The target is the bacterial mRNA interferase toxin YafQ.

Target sequence: MLALVWSRRFKKDYARCLSQGKDMRTLDTLLSLLMNAKPLPPQYTDHPLKGEWAHYRDAHIEFDWILIYRIDRESKSLLLAALGSHSEIL

Starting binder sequence: MSLKEQFKKIMKEGKGAEAAAELIERLGKEASKEELEETKSYLKENWDPNKPPLPVALITLSVALDKFQ

The two are predicted to dock like this:
């Protein structure tokens, strides 16, 4: 199981999403799959990013609510980098 | 019942992230820094790879602890 790590930006994003009433159950499901190195079902439309987010991936929790994350194979960790809408992040 | 003990109950019952997140959010606002730290340590120490992890509970505890920074 991957170690869970998050950035200061992610924590701020998380608190914002929580205050907005986002369904954190759906985020927990996605994080559990990632932490256990499970393949993501197609509805997450998981894909790599480019540019300033090179080496990160984008997974869709629901319409216009996305998780930006990276897996570090050396440390065996799941890094949560950002959370929110496309406009808030990208 | 302490926040840690309520969390232990949820983990034993296997009710998953929904119940744990609601419990942590509700009680994290009222718990002392020491109770939040104790609960966070308990959760990390008692993660089981064969049971659902509680990533949202850990993150929520971390956010609640920021109020003591």
């Amino acid at each position: 199981m991957l170690a869970l790590v998050w950035s200061r930006r992610f924590k701020k994003d998380y608190a914002r999403c929580l205050s907005q009433g986002k369904d954190m159950r759906t985020l927990d499901t996605l994080l559990s799959l990632l932490m256990n190195a499970k393949p993501l079902p197609p509805q997450y439309t998981d894909h790599p990013l480019k540019g300033e987010w090179a080496h990160y991936r984008d997974a869709h929790i629901e319409f216009d609510w996305i998780l930006i994350y990276r897996i570090d194979r050396e440390s065996k960790s799941l890094l949560l980098a950002a959370l929110g809408s496309h406009s808030e992040i990208l | 019942m302490s926040l840690k003990e309520q969390f232990k109950k949820i983990m034993k019952e296997g009710k998953g992230a929904e119940a744990a997140a609601e419990l942590i959010e509700r009680l994290g606002k009222e718990a002392s820094k020491e109770e939040l730290e104790e609960t966070k340590s308990y959760l990390k120490e008692n993660w089981d790879p064969n049971k659902p992890p509680l990533p949202v509970a850990l993150i929520t505890l971390s956010v609640a602890l920021d109020k003591f920074q």

All structures and effects on binding described here are computed predictions, not laboratory measurements.

The first variant is P55N/L58D. In binder helix 4, Pro55 rests against target Asp28, Leu31 and Met35, while Leu58 only grazes target Trp6. The calculation strongly disfavors the pair, and the starting design remains the parent sequence. The variant cannot be placed reliably on the target. Two polar side chains probably suit this largely nonpolar surface poorly, although their effects cannot be separated.

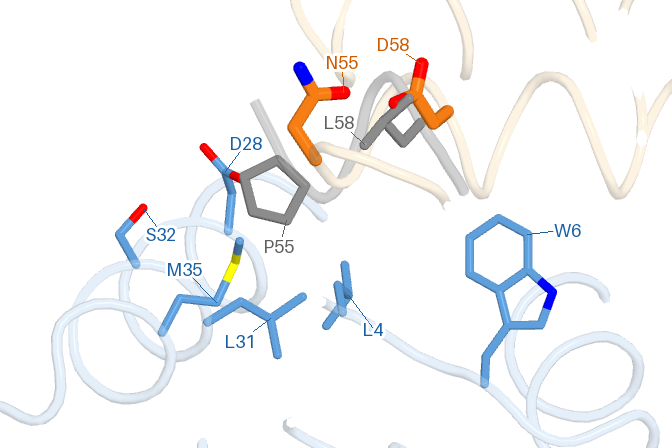
P55N/L58D, with old side chains in gray, new ones in orange and target residues, including Trp6, Asp28, Leu31 and Met35, in blue. The close-ups each come from a single predicted structure, whose polar contacts are dashed; the description keeps to bonds found in a majority of the models.

I59M/T60Y alters the middle of helix 4, where Ile59 sits among target Leu4, Trp6, Phe10 and Tyr14, and Thr60 hydrogen bonds to that tyrosine. This variant ranks far lower and is discarded. No dependable complex emerges. Flexible methionine may fit the aromatic cluster less well than branched isoleucine, or tyrosine may be too large for position 60.

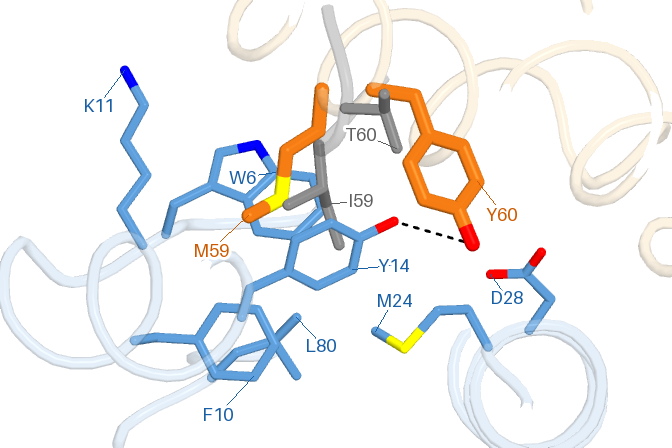
I59M/T60Y beside target Trp6, Phe10, Lys11 and Tyr14.

L3F/V56L changes binder Leu3, which has no stable target contact, and Val56, which touches target Asp28 and hydrogen bonds through its backbone to target Tyr14 and Asp28. The variant comes out behind in the prediction and is dropped. Its binding mode is uncertain, but the longer leucine could disturb the close approach those backbone bonds require.

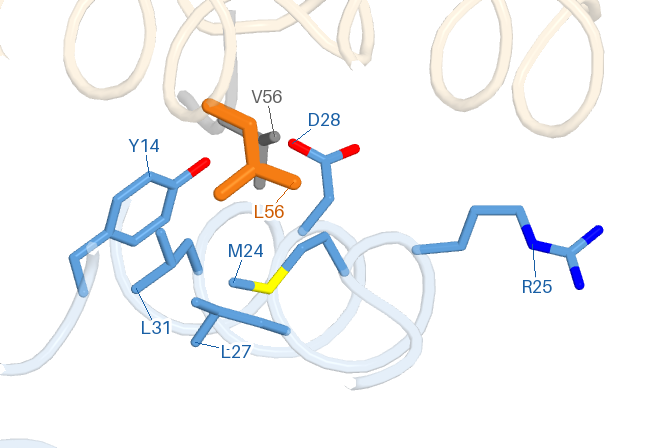
V56L among target Tyr14, Met24, Leu27 and Asp28.

P49Q/V56I/L58F/I59L combines replacements at two light contacts, binder Pro49 with target Asn36 and binder Leu58 with target Trp6, with conservative changes to Val56 and Ile59, which face target Asp28 and the aromatic cluster. It is predicted to weaken binding greatly, so the parent sequence stands. The model finds no convincing arrangement. Since the helix 4 replacements all stay hydrophobic, side-chain shape may matter there, though losing the loop proline could also contribute.

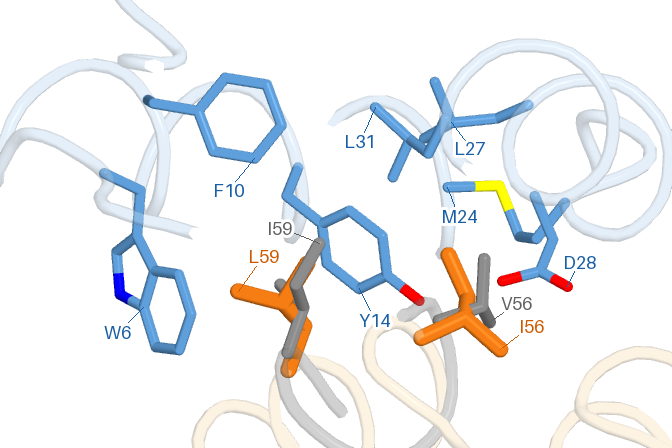
I59L and V56I with target Trp6, Phe10, Tyr14 and Asp28.

E18D/E22R lies in binder helix 2. Glu18 leans on target Arg25 and forms a salt bridge with it, whereas Glu22 has no lasting partner. The pair comes out far ahead in the prediction and becomes the parent sequence.

Asp18 gives up the salt bridge, instead touching target Met24 and hydrogen bonding to its backbone, despite the like charge of target Asp23 nearby. Arg22 lies against target Leu18 and Gly21 and hydrogen bonds to the backbone of target Leu18 and Lys22. Elsewhere, binder Ala21 and Val56 gain contact with target Met24 and binder Leu58 settles onto target Trp6, while binder Val63 leaves target Tyr14. Arginine is well suited to reach backbone carbonyls exposed where a helix ends, and it plausibly anchors this fit, although the gain belongs to both replacements together.

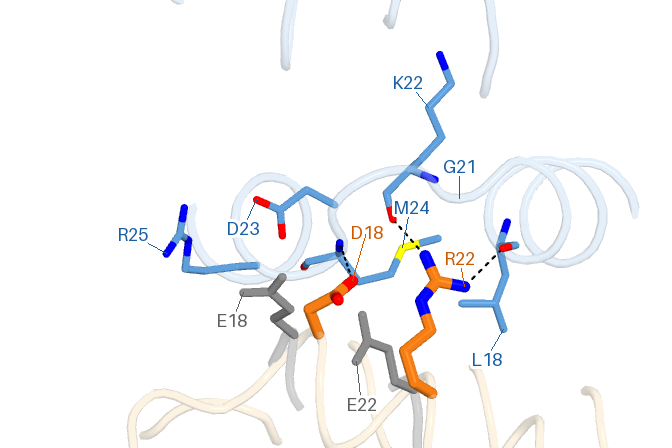
E18D/E22R near target Leu18 and Gly21 through Arg25, with the old binder superimposed on the new pose.

R22K/E25L/N50Q/V56L replaces that backbone-bonding arginine and three other binder residues: Glu25, which touches target Leu18; Asn50, which has no persistent contact; and Val56, now nestled among target Tyr14, Met24, Leu27 and Asp28. The combination ranks much lower and is not kept. Both leucines retain the packing partners of their predecessors, but the backbone hydrogen bonds from position 56 disappear. Binder Lys22 makes none of arginine's bonds and sits near the positive target Arg25. Binder Asp18 also loses its bond to target Met24, and binder Ala17 leaves target Asp28. The lost hydrogen bonds probably outweigh a restored contact between binder Val63 and target Tyr14.

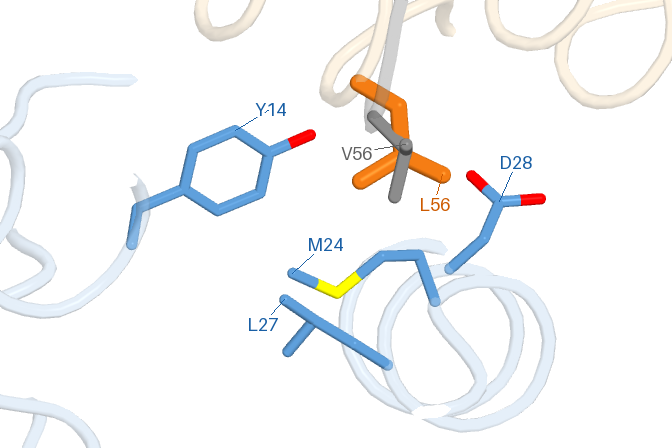
V56L with target Tyr14, Met24, Leu27 and Asp28.

P53A/L54Y/P55G/S62V centers on the entrance to helix 4. Binder Pro53 and Leu54 brush target Asp28, and Pro55 contacts target Asp28, Leu31 and Met35. Farther along, Ser62 touches target Trp6 and hydrogen bonds to target Lys11. The calculation favors this variant, which is carried forward as the parent sequence.

Ala53 now forms a backbone hydrogen bond to target Asp28, plausibly because alanine has the amide hydrogen that proline lacks. Tyr54 and Gly55 make only glancing contacts, and Val62 presents a nonpolar surface to target Trp6 without bonding to target Lys11. The new backbone bond may more than repay the lost interactions, but no replacement is tested alone.

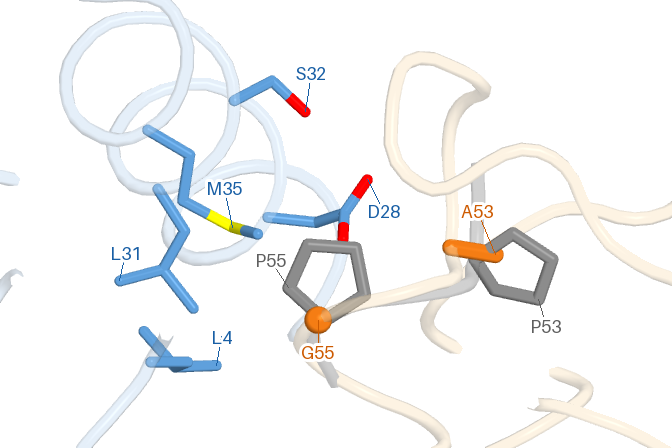
P55G and P53A beside target Leu4, Asp28, Leu31 and Met35.

In R22A/Y54H, the original binder residues are the arginine bonded to target Leu18 and Lys22 and a tyrosine that skims target Asp28 and Met35. The variant falls far behind in the prediction and is set aside. It has no trustworthy placement, consistent with alanine being unable to supply arginine's side-chain hydrogen bonds, though His54 may share responsibility.

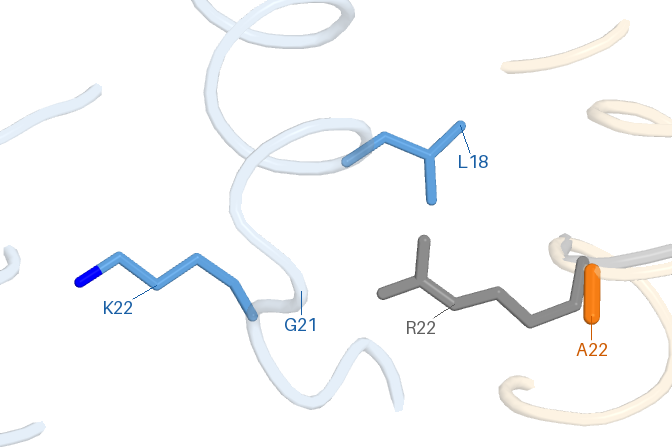
R22A near target Leu18, Gly21 and Lys22, with the variant superimposed on the parent's pose.

A21G/I59L involves binder Ala21, which contacts target Met24, and Ile59, which meets target Leu4, Trp6, Phe10 and Tyr14. Predicted binding is much weaker, leaving the parent sequence in place. New contacts cannot be assigned with confidence. Glycine removes a contacting methyl group and may loosen helix 2, while leucine branches differently from isoleucine and may fit the cluster poorly.

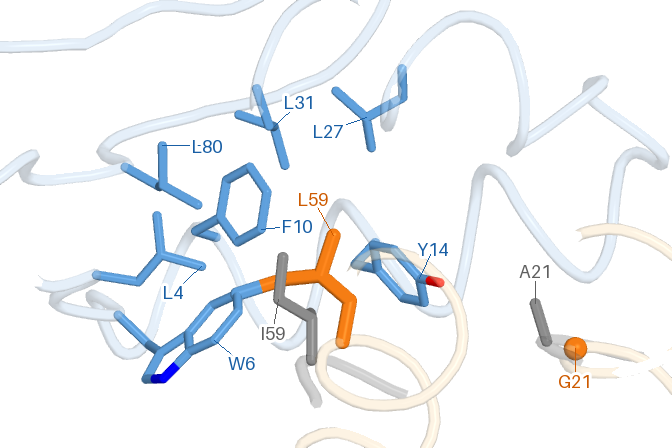
A21G/I59L with target Leu4, Trp6, Phe10 and Tyr14.

A17Q/T60L enlarges two binder side chains. Ala17 lies against target Arg25 and Asp28, and Thr60 both touches and hydrogen bonds to target Tyr14. The pair is heavily disfavored by the calculation and is rejected. The model does not settle on a complex. Crowding is possible at either site, and leucine lacks threonine's hydroxyl group for bonding to the tyrosine.

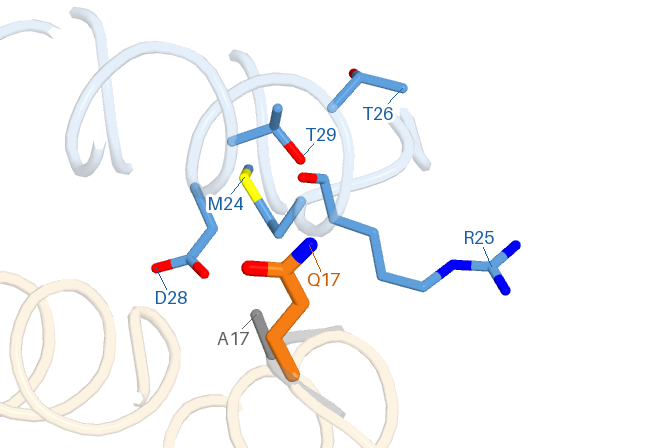
A17Q near target Met24, Arg25 and Asp28, with the variant overlaid on the parent's pose.

E25L/N50S replaces binder Glu25, in contact with target Leu18, and Asn50, now just within reach of target Met1 and Asn36. It ranks far below the parent sequence and is not adopted. Leu25 still touches target Leu18, and Ser50 keeps the same faint contacts, so the interface does not explain the loss.

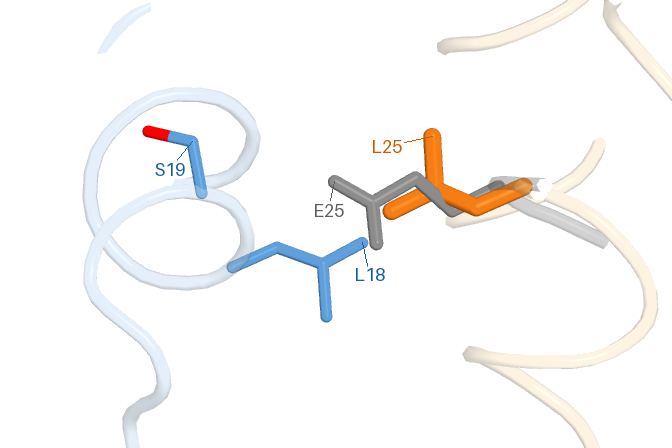
E25L beside target Leu18 and Ser19.

A17Q/P49R/A53Y/V62M introduces larger side chains at four binder sites. Ala17 meets target Arg25 and Asp28, Pro49 rests on target Met1, Ala53 bonds through its backbone to target Asp28, and Val62 contacts target Trp6. The set is predicted to weaken binding sharply and is dropped. With no reliable structure to inspect, added bulk at close contacts is only a tentative explanation.

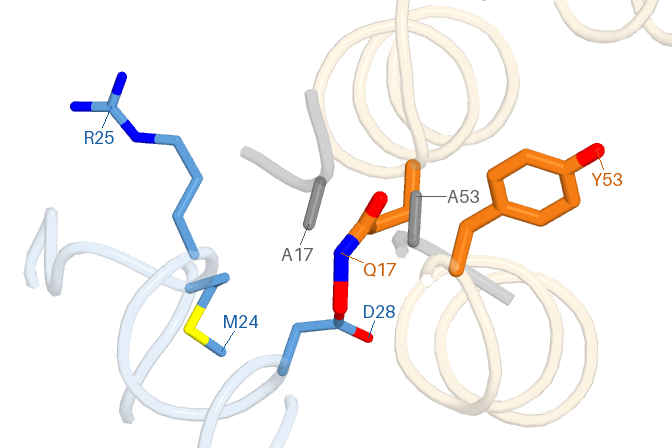
A17Q and A53Y with target Met24, Arg25 and Asp28.

R22K/A53P/G55P/V62S restores three starting residues and puts lysine in place of the arginine that bonds to the target backbone. In the parent sequence, Ala53 bonds to target Asp28, Gly55 lightly meets target Leu4, Asp28 and Leu31, and Val62 touches target Trp6. The prediction puts this variant far behind, and it is discarded. Pro55 recovers its earlier packing and Ser62 still meets target Trp6, but binder Lys22 and Pro53 hold no stable contacts. Binder Asp18 gains contact with target Arg25, while binder Leu58 loses target Trp6. The missing hydrogen bonds are a likely cause, and positive charge alone again appears insufficient at position 22.

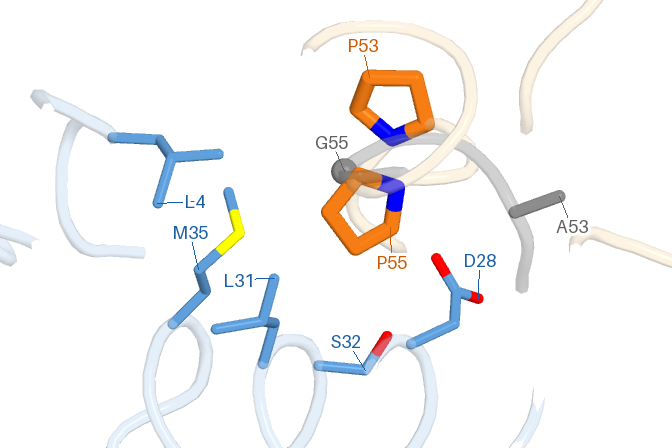
G55P and A53P beside target Leu4, Asp28, Leu31 and Met35.

D18Q/R22Y/E25I/P52H changes binder Asp18, bonded to target Met24; Arg22, bonded to target Leu18 and Lys22; Glu25, resting on target Leu18; and Pro52, which grazes target Asp28. The calculation disfavors it by a wide margin, and the parent sequence is retained. Gln18 keeps the backbone bond but shifts its packing to target Arg25, while Ile25 and His52 preserve the earlier contacts. Tyr22 finds no steady partner, and binder Ala21 separates from target Met24. Helix 2 thus seems to lose much of its hold on the target loop.

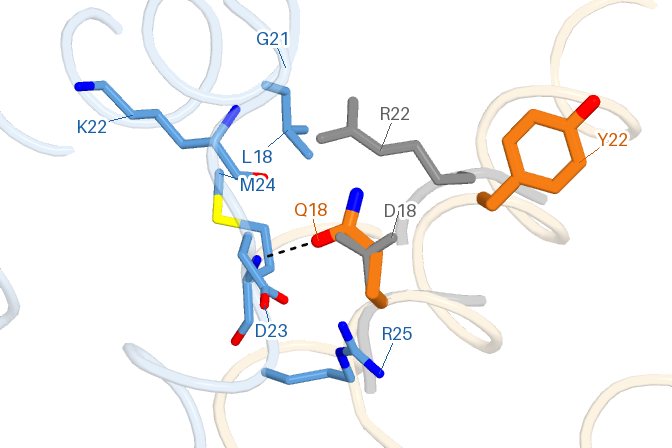
D18Q and R22Y near target Leu18 and Gly21 through Arg25.

A21M/R22E/A53V/L58F affects binder Ala21 and Leu58, which touch target Met24 and Trp6, respectively, along with Arg22 and Ala53, which bond to the target backbone and to target Asp28. The variant ranks much lower and is not carried forward. Its position on the target is unresolved. Glutamate cannot donate arginine's hydrogen bonds, which may explain part of the decline, and the three bulkier residues could add crowding.

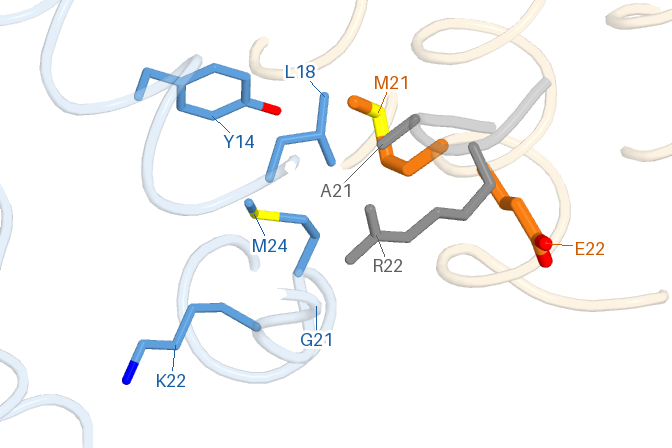
R22E and A21M near target Leu18, Gly21, Lys22 and Met24, with the variant overlaid on the parent's pose.

R22F/Q69E exchanges binder Arg22, with its contacts to target Leu18, Gly21 and Lys22, and the terminal Gln69, which scarcely reaches target Lys11. It comes out far behind in the prediction and is rejected. Neither new residue engages the target consistently. Binder Ala17 also loses its packing against target Asp28, as do binder Asp18 and Ala21 against target Met24. Because Gln69 is peripheral, removal of the arginine is the likelier cause.

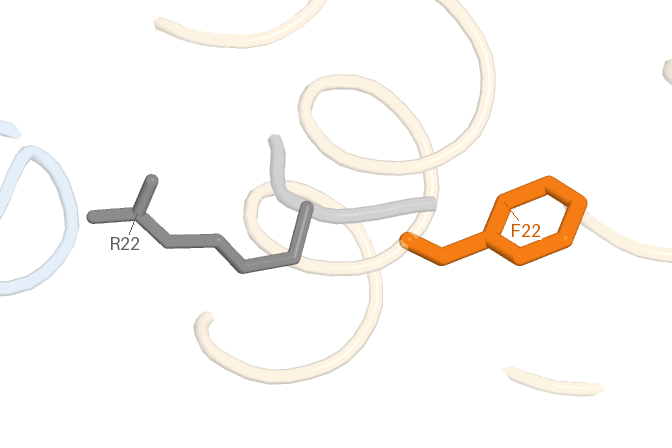
R22F, with the old binder superimposed on the new pose.

The best design overall carries E18D/E22R and P53A/L54Y/P55G/S62V. It ranks far higher than the starting binder, and its interface is predicted with confidence.

Final binder sequence: MSLKEQFKKIMKEGKGADAAARLIERLGKEASKEELEETKSYLKENWDPNKPAYGVALITLVVALDKFQ

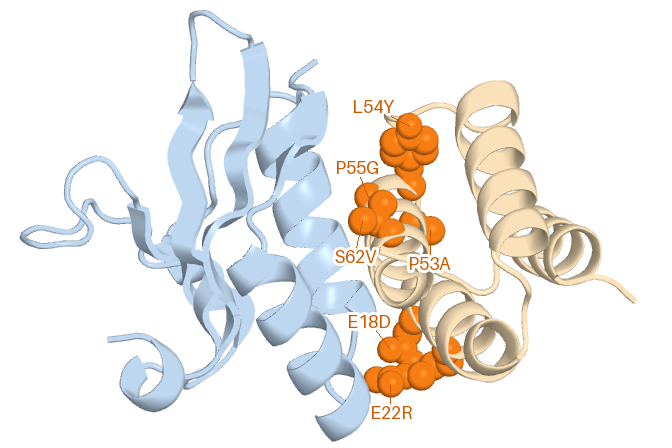
The whole final complex, with the target in pale blue, the binder in pale orange and side chains that differ from the start as orange spheres.

The predictions favor a binder that holds the YafQ backbone around Leu18 to Met24 with helix 2 and covers the target's aromatic cluster with helix 4. Because every variant combines replacements, preferences at single positions are inferences. On helix 2, the clearest is for arginine at 22, paired with aspartate at 18, both hydrogen bonding to the target backbone. Small alanines at 17 and 21 suit the close approach to target Met24, Arg25 and Asp28, and glutamate is retained at 25 against target Leu18.

Near the entrance to helix 4, the calculation favors Pro49 against target Met1, Ala53 with its backbone free to bond to target Asp28, the accompanying Tyr54 and Gly55, and a compact Val56 against target Met24 and Asp28. Binder Ile59 fits among target Leu4, Trp6, Phe10 and Tyr14, while Thr60 offers that tyrosine a small hydrogen-bonding partner. Nonpolar Leu58 and Val62 cover target Trp6, and Val63 and Asp66 meet target Lys11, the latter through a salt bridge.

The predictions disfavor variants that replace binder Arg22, even with lysine, enlarge the interface alanines, put an aliphatic residue at 25 or bring polar groups to 55 and 58. Variants with conservative hydrophobic replacements at 56 or 59 also rank lower, suggesting that this surface selects for side-chain shape as well as hydrophobicity.